# A minibinder against CheY

Our target was the chemotaxis response regulator CheY from Propionispora.

Target sequence: MPRILIVDDSRLFRDSLKKMIEPRLSSEYAEAANGIEALEKHRSFQPDIIFTGIVMPPPDGIALLKIISEIDNKAVLVIISALGSQPAVYKECMTAGAFAVLTKPLKHEMILSVINSIQSELKIGV

Starting design: MFFFERYRRFFKIMGEYIDEFRRRRRKGGGSDERFERLLRIYLEVAAEIRRFEMKEERKMRRKQR

The structures here were all modeled, so read every effect on binding as a prediction, not a measurement.

## Around the target's Leu39 and Arg43

Carrying isoleucine 13 to glutamate and phenylalanine 52 to methionine, the binder was predicted to be severely impaired relative to the starting design. Ile13, on the binder's first helix, had rested against target Leu39, Glu40 and Arg43, while Phe52, on its second, covered target Pro57 and Pro58. The mutant could not be placed reliably on the target. A negative charge beside target Leu39 and Glu40 was a plausible problem, though either substitution could have contributed.

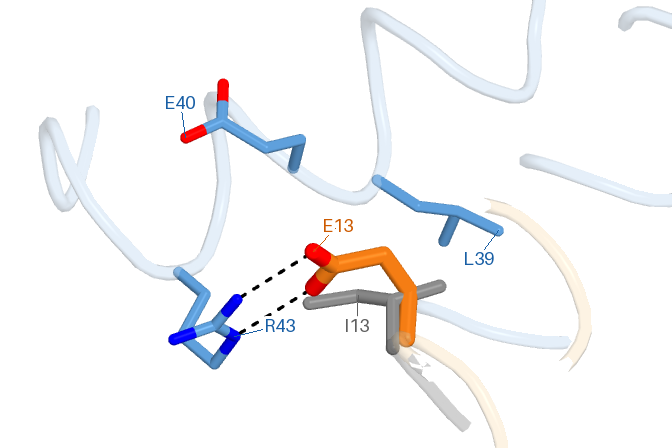
Isoleucine 13 to glutamate, with the old side chain gray, the new one orange, and target Leu39, Glu40 and Arg43 blue. Dashes in these pictures mark polar contacts in a single prediction; only those that persist from model to model count as bonds in the text.

Tyrosine 17 to phenylalanine with isoleucine 49 to threonine, versus the starting design: much weaker predicted binding. Binder Phe17 lay against target Leu39, Arg43 and Ile71, but lacked the tyrosine's hydrogen bonds to target His42 and the Arg43 backbone. The smaller, polar Thr49 only grazed target Pro58 and Pro59, and binder Glu20 lost its salt bridge to target Arg43.

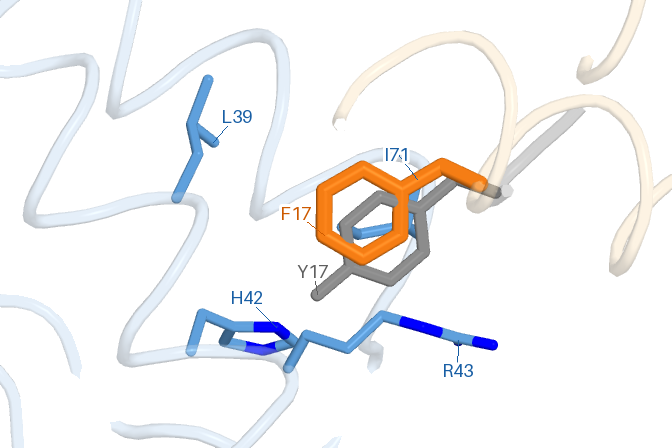
Tyrosine 17 to phenylalanine, beside target Leu39, His42, Arg43 and Ile71.

When the binder underwent tyrosine 17 to isoleucine and arginine 22 to glutamate, its complex was predicted to form more readily. Binder Ile17 touched only target Ile71, so the tyrosine's hydrogen bonds appeared dispensable, and position 22 made no lasting contact before or after. Elsewhere, binder Tyr7 settled against target Ile36 and Pro58, hydrogen bonding to the proline's backbone, while binder Phe10, Glu16 and Leu38 gave up some packing. We could not credit either substitution alone, and both went forward as the working design.

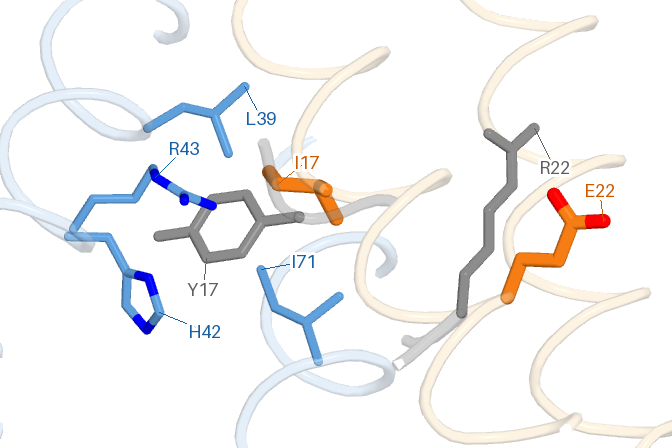
Tyrosine 17 to isoleucine and arginine 22 to glutamate, with target Leu39, His42, Arg43 and Ile71.

## Along both binder helices

Next came methionine 14 to threonine with valine 45 to methionine, and the result was a far looser predicted binder than the working design. Binder Met14 had reached target Ile67, whereas the short threonine merely brushed target Leu39. Binder Met45 kept the valine's contact with target Pro59 and added Ala63, but binder Tyr7 came away from the target. Uncovering the hydrophobic Ile67 may have been part of the cost.

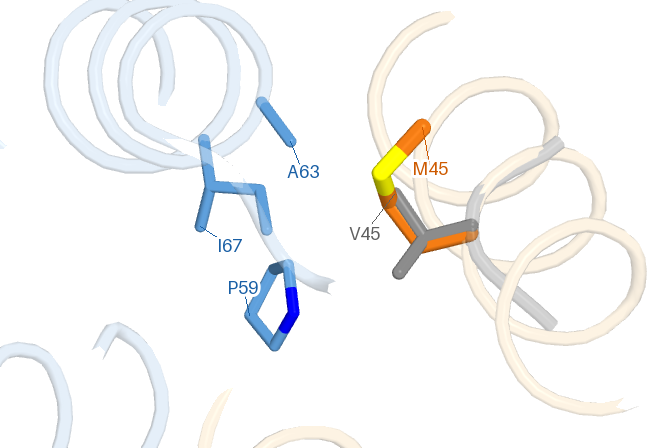
Valine 45 to methionine, near target Pro59, Ala63 and Ile67.

For arginine 6 to serine with glutamate 20 to tryptophan, the predicted call was worse than the working design. Binder Arg6 had leaned on target Ile36, which serine hardly reached, and binder Tyr7 stopped packing against target Pro58. Binder Trp20 found no stable partner to replace the glutamate's salt bridge with target Arg43.

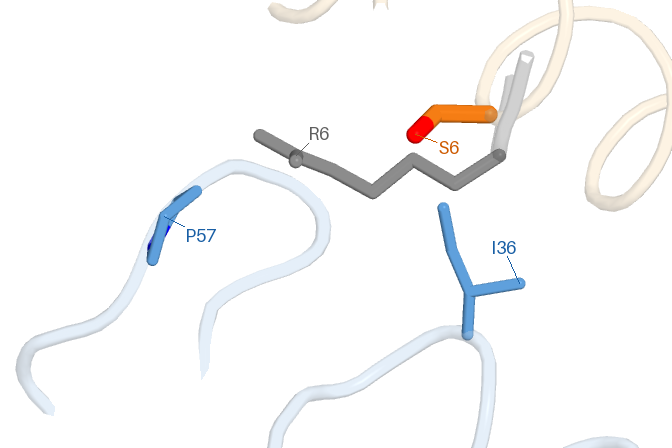
Arginine 6 to serine, near target Ile36 and Pro57.

With glutamate 16 to tyrosine and arginine 37 to valine, predicted binding was badly impaired relative to the working design, and no dependable complex emerged. Binder Glu16 had only skimmed target Arg43, but Arg37, on the second helix, had both packed against target Glu70 and paired with its charge. Valine could not form that salt bridge, making it the likelier suspect.

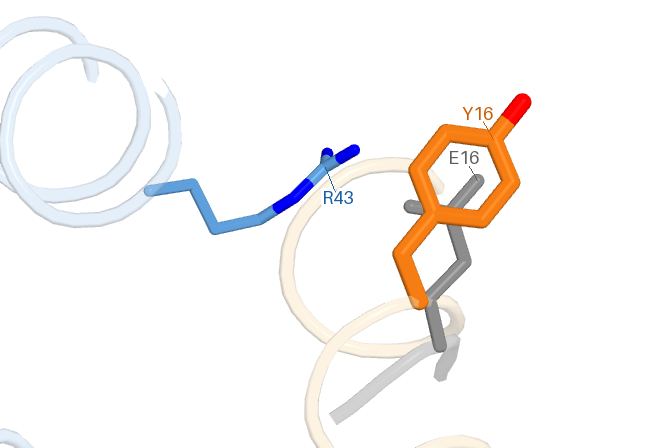
Glutamate 16 to tyrosine, beside target Arg43.

Arginine 9 to serine plus isoleucine 13 to valine, against the working design: weaker in the prediction. Binder Arg9 had lain along target Ile36 and formed a salt bridge with Glu40, and serine scarcely touched either. Binder Val13 held target Leu39 and Glu40 but fell short of Arg43, which binder Ile17 picked up. Both shortened side chains gave up contacts, so either could have mattered.

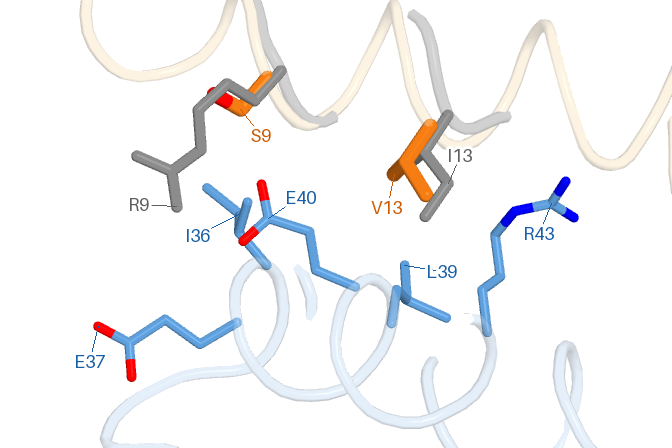
Isoleucine 13 to valine and arginine 9 to serine, with target Ile36, Leu39, Glu40 and Arg43.

## The binder's phenylalanines and the target's Glu70

Given phenylalanine 10 to serine and phenylalanine 52 to methionine, the complex was expected to form far less readily than the working design's. Binder Phe10 had sat among target Ile36, Leu39 and Pro59, and Phe52 against target Pro57 and Pro58. With both rings gone, the binder had no well-defined position. Serine offers little to a hydrophobic patch, and methionine lacks the flat face that suits proline rings.

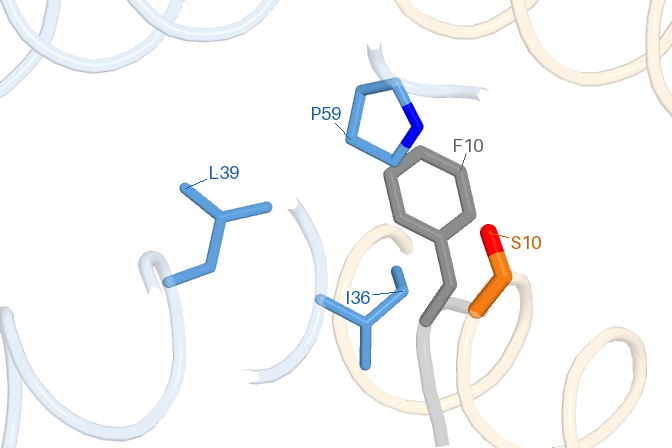
Phenylalanine 10 to serine, among target Ile36, Leu39 and Pro59.

We then looked at arginine 37 to tryptophan with phenylalanine 52 to arginine, a much looser predicted binder than the working design. Its placement was again uncertain. The pair removed the positive charge that binder position 37 offered target Glu70 and put one where a ring had covered the target's prolines. Each looked like a chemical mismatch.

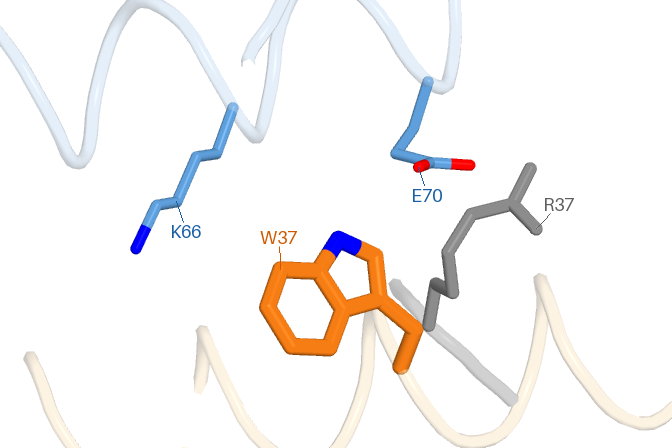
Arginine 37 to tryptophan, near target Lys66 and Glu70.

On phenylalanine 10 to glutamine with arginine 34 to tyrosine, the computed verdict was far worse than the working design, with no trustworthy binding arrangement. Glutamine made binder position 10 polar where it had faced target Ile36, Leu39 and Pro59, and tyrosine removed the charge that paired binder Arg34 with target Glu70. Both helices probably lost a hold.

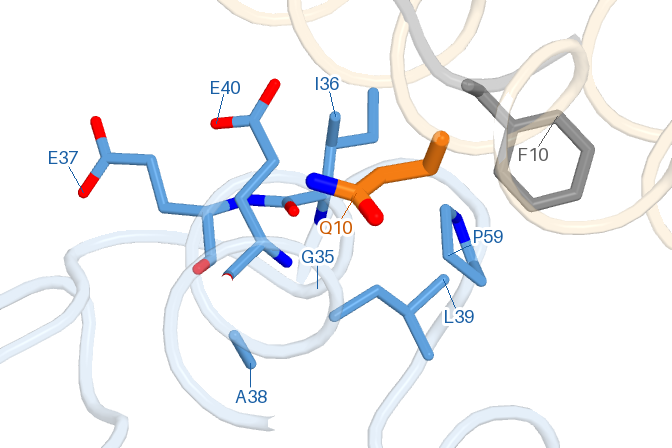
Phenylalanine 10 to glutamine, overlaid on the earlier design's pose, with target Ile36, Leu39, Glu40 and Pro59.

Bearing isoleucine 13 to glutamate and arginine 37 to leucine, the binder was predicted to be greatly impaired next to the working design, and it had no convincing place on the target. Binder Glu13 again replaced a hydrophobic neighbor of target Leu39 and Glu40 with an acid, while leucine could not pair with the charge of target Glu70. The two effects could not be separated.

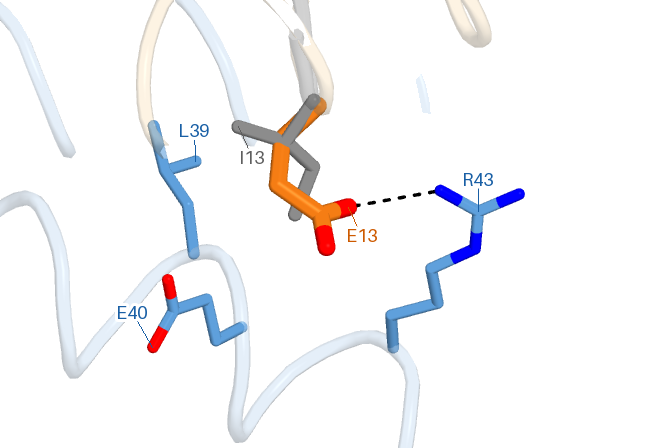
Isoleucine 13 to glutamate, facing target Leu39, Glu40 and Arg43.

## From the target's proline loop to its helical face

Tyrosine 7 to leucine with isoleucine 13 to alanine, compared with the working design: far weaker modeled binding. Binder Leu7 kept none of the tyrosine's contacts with target Ile36 and Pro58, and Ala13 hardly met target Leu39 and Glu40. Binder Phe10 also left target Ile36. New contacts from binder Arg6, Glu16 and Ile49, to target Pro58, Arg43 and Pro59 respectively, apparently did not compensate. Together with the valine mutant, this suggested that position 13 needed hydrophobic bulk.

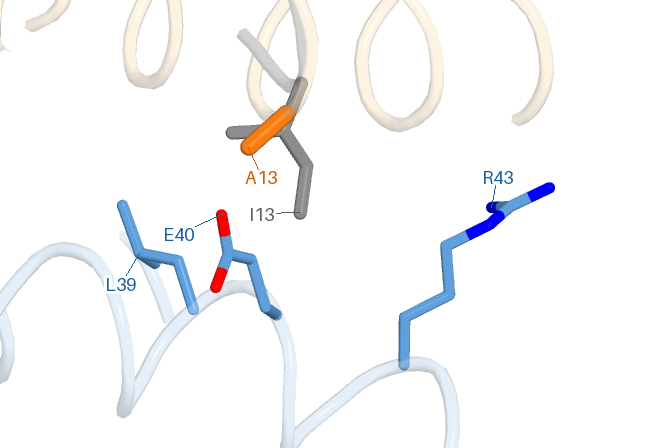
Isoleucine 13 to alanine, facing target Leu39, Glu40 and Arg43.

After arginine 9 to lysine and isoleucine 17 to leucine, the complex was predicted to form less readily than the working design's. Binder Lys9 retained both target Ile36 and the salt bridge to Glu40, and Leu17 still touched target Ile71. Binder Ile13 did lose target Arg43, but the contacts explained little of the decline.

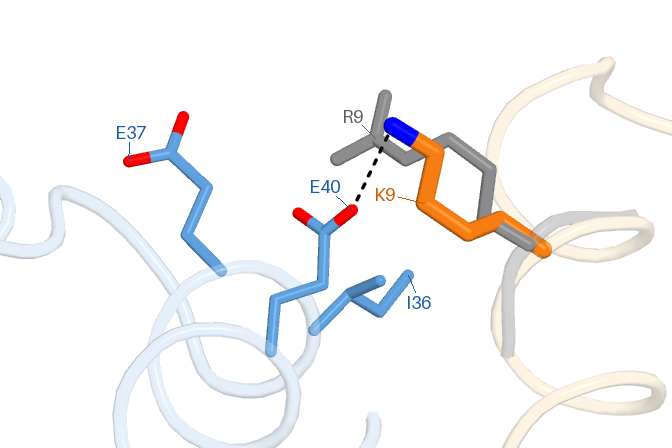
Arginine 9 to lysine, near target Ile36, Glu37 and Glu40.

Tyrosine 7 to valine with glutamine 64 to methionine was up next, and it gave a looser predicted binder than the working design. Binder Val7 lost the tyrosine's hold on target Ile36 and Pro58, although binder Arg6 took over hydrogen bonding to the Pro58 backbone. Position 64, at the end of the binder's second helix, had no consistent contact either way, so the visible loss lay at position 7.

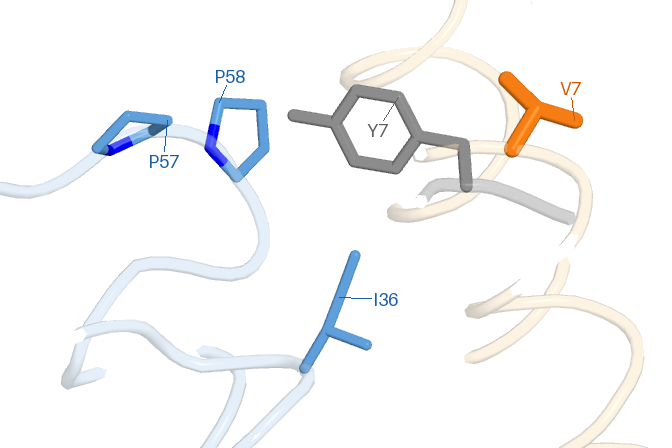
Tyrosine 7 to valine, near target Ile36, Pro57 and Pro58.

For arginine 6 to valine with isoleucine 41 to tryptophan, the predicted call was much worse than the working design. Binder Val6 still met target Ile36, and Trp41 met target Lys66 and Ile67, as the isoleucine had. Yet binder Tyr7 lost its contacts. The bulky tryptophan may have shifted how the helices sat, but the contacts did not establish that.

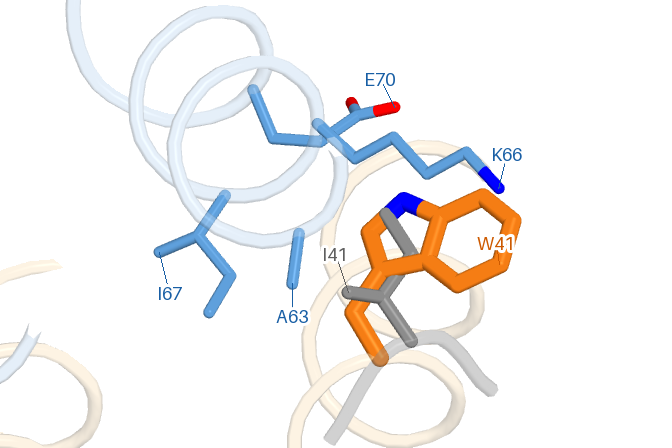
Isoleucine 41 to tryptophan, among target Ala63, Lys66, Ile67 and Glu70.

Carrying glutamate 16 to proline and glycine 30 to valine, the binder was predicted to be improved in binding over the working design. Like the glutamate, binder Pro16 only grazed target Arg43, and position 30, in the binder's loop, stayed without a regular partner. Elsewhere, binder Phe10 regained target Ile67, binder Ile41 reached target Glu70, and binder Arg6 hydrogen bonded to the target's Pro58 backbone. Binder Tyr7 let go, so its contacts were evidently not essential. Proline can bend a helix and valine restricts a loop, so either might have reseated the binder. Both joined the working design.

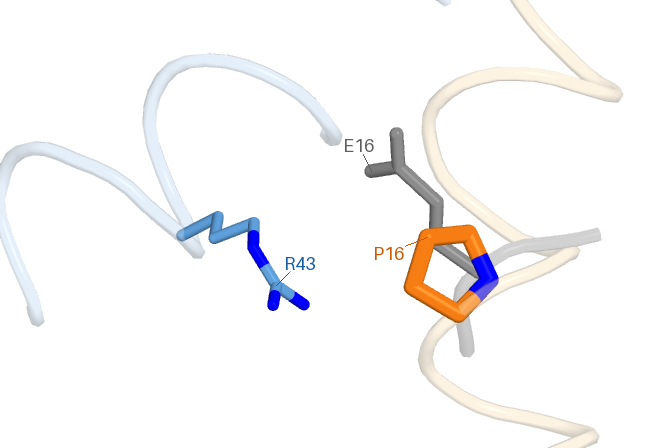
Glutamate 16 to proline, beside target Arg43.

Phenylalanine 10 to asparagine with arginine 37 to tyrosine, versus that new working design: far weaker predicted binding, with no reliable placement. The pair took the binder's ring away from target Ile36, Leu39 and Ile67 and removed a charge partner of target Glu70, echoing the earlier losses at both positions.

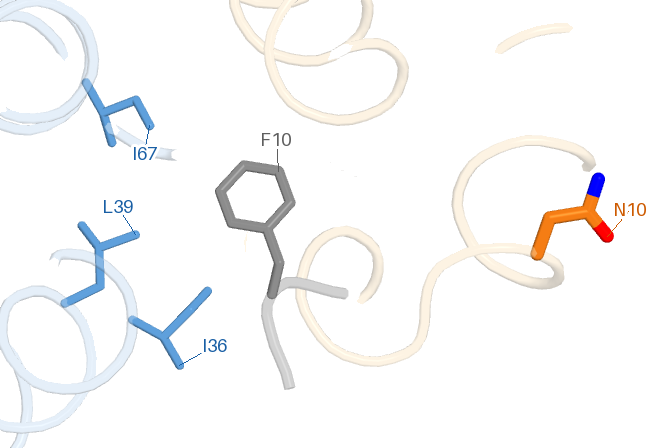
Phenylalanine 10 to asparagine, overlaid on the earlier design's pose, with target Ile36, Leu39 and Ile67.

## The interface as a whole

The best design carried glutamate 16 to proline, tyrosine 17 to isoleucine, arginine 22 to glutamate and glycine 30 to valine. It was predicted to bind better than the starting design, with a confidently modeled interface.

Final design: MFFFERYRRFFKIMGPIIDEFERRRRKGGVSDERFERLLRIYLEVAAEIRRFEMKEERKMRRKQR

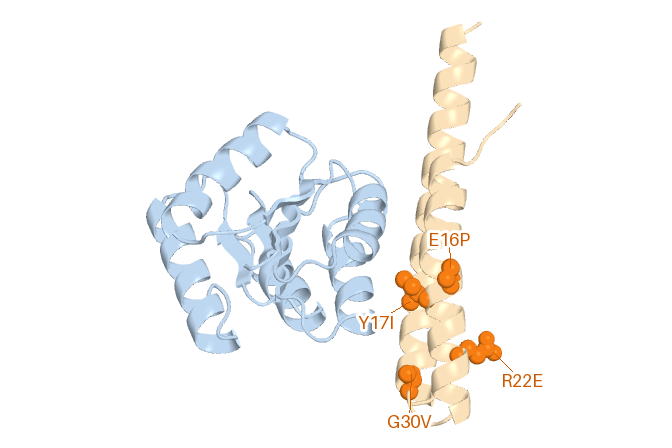
The final complex, with the target pale blue, the binder pale orange, and side chains that differ from the start as orange spheres.

So what did this target want? Substitutions always came in pairs, so each preference is an inference. The predictions favored a hydrophobic core on the binder's first helix: aromatic Phe10 against target Ile36, Leu39 and Ile67, a full-sized Ile13 against target Leu39 and Glu40, Met14 reaching target Ile67, and Ile17 beside target Ile71. On the second helix, they favored compact Ile41 and Val45, with Ile49 and the Phe52 ring covering the target's proline loop.

Around that core, they favored binder arginines: Arg9 paired with target Glu40, Arg34 and Arg37 at target Glu70, and Arg6 at target Ile36 and the Pro58 backbone. They argued against polar residues at binder position 10, small or acidic ones at 13, extra bulk at 41, and giving up the ring at 52 or the positive charge at 37.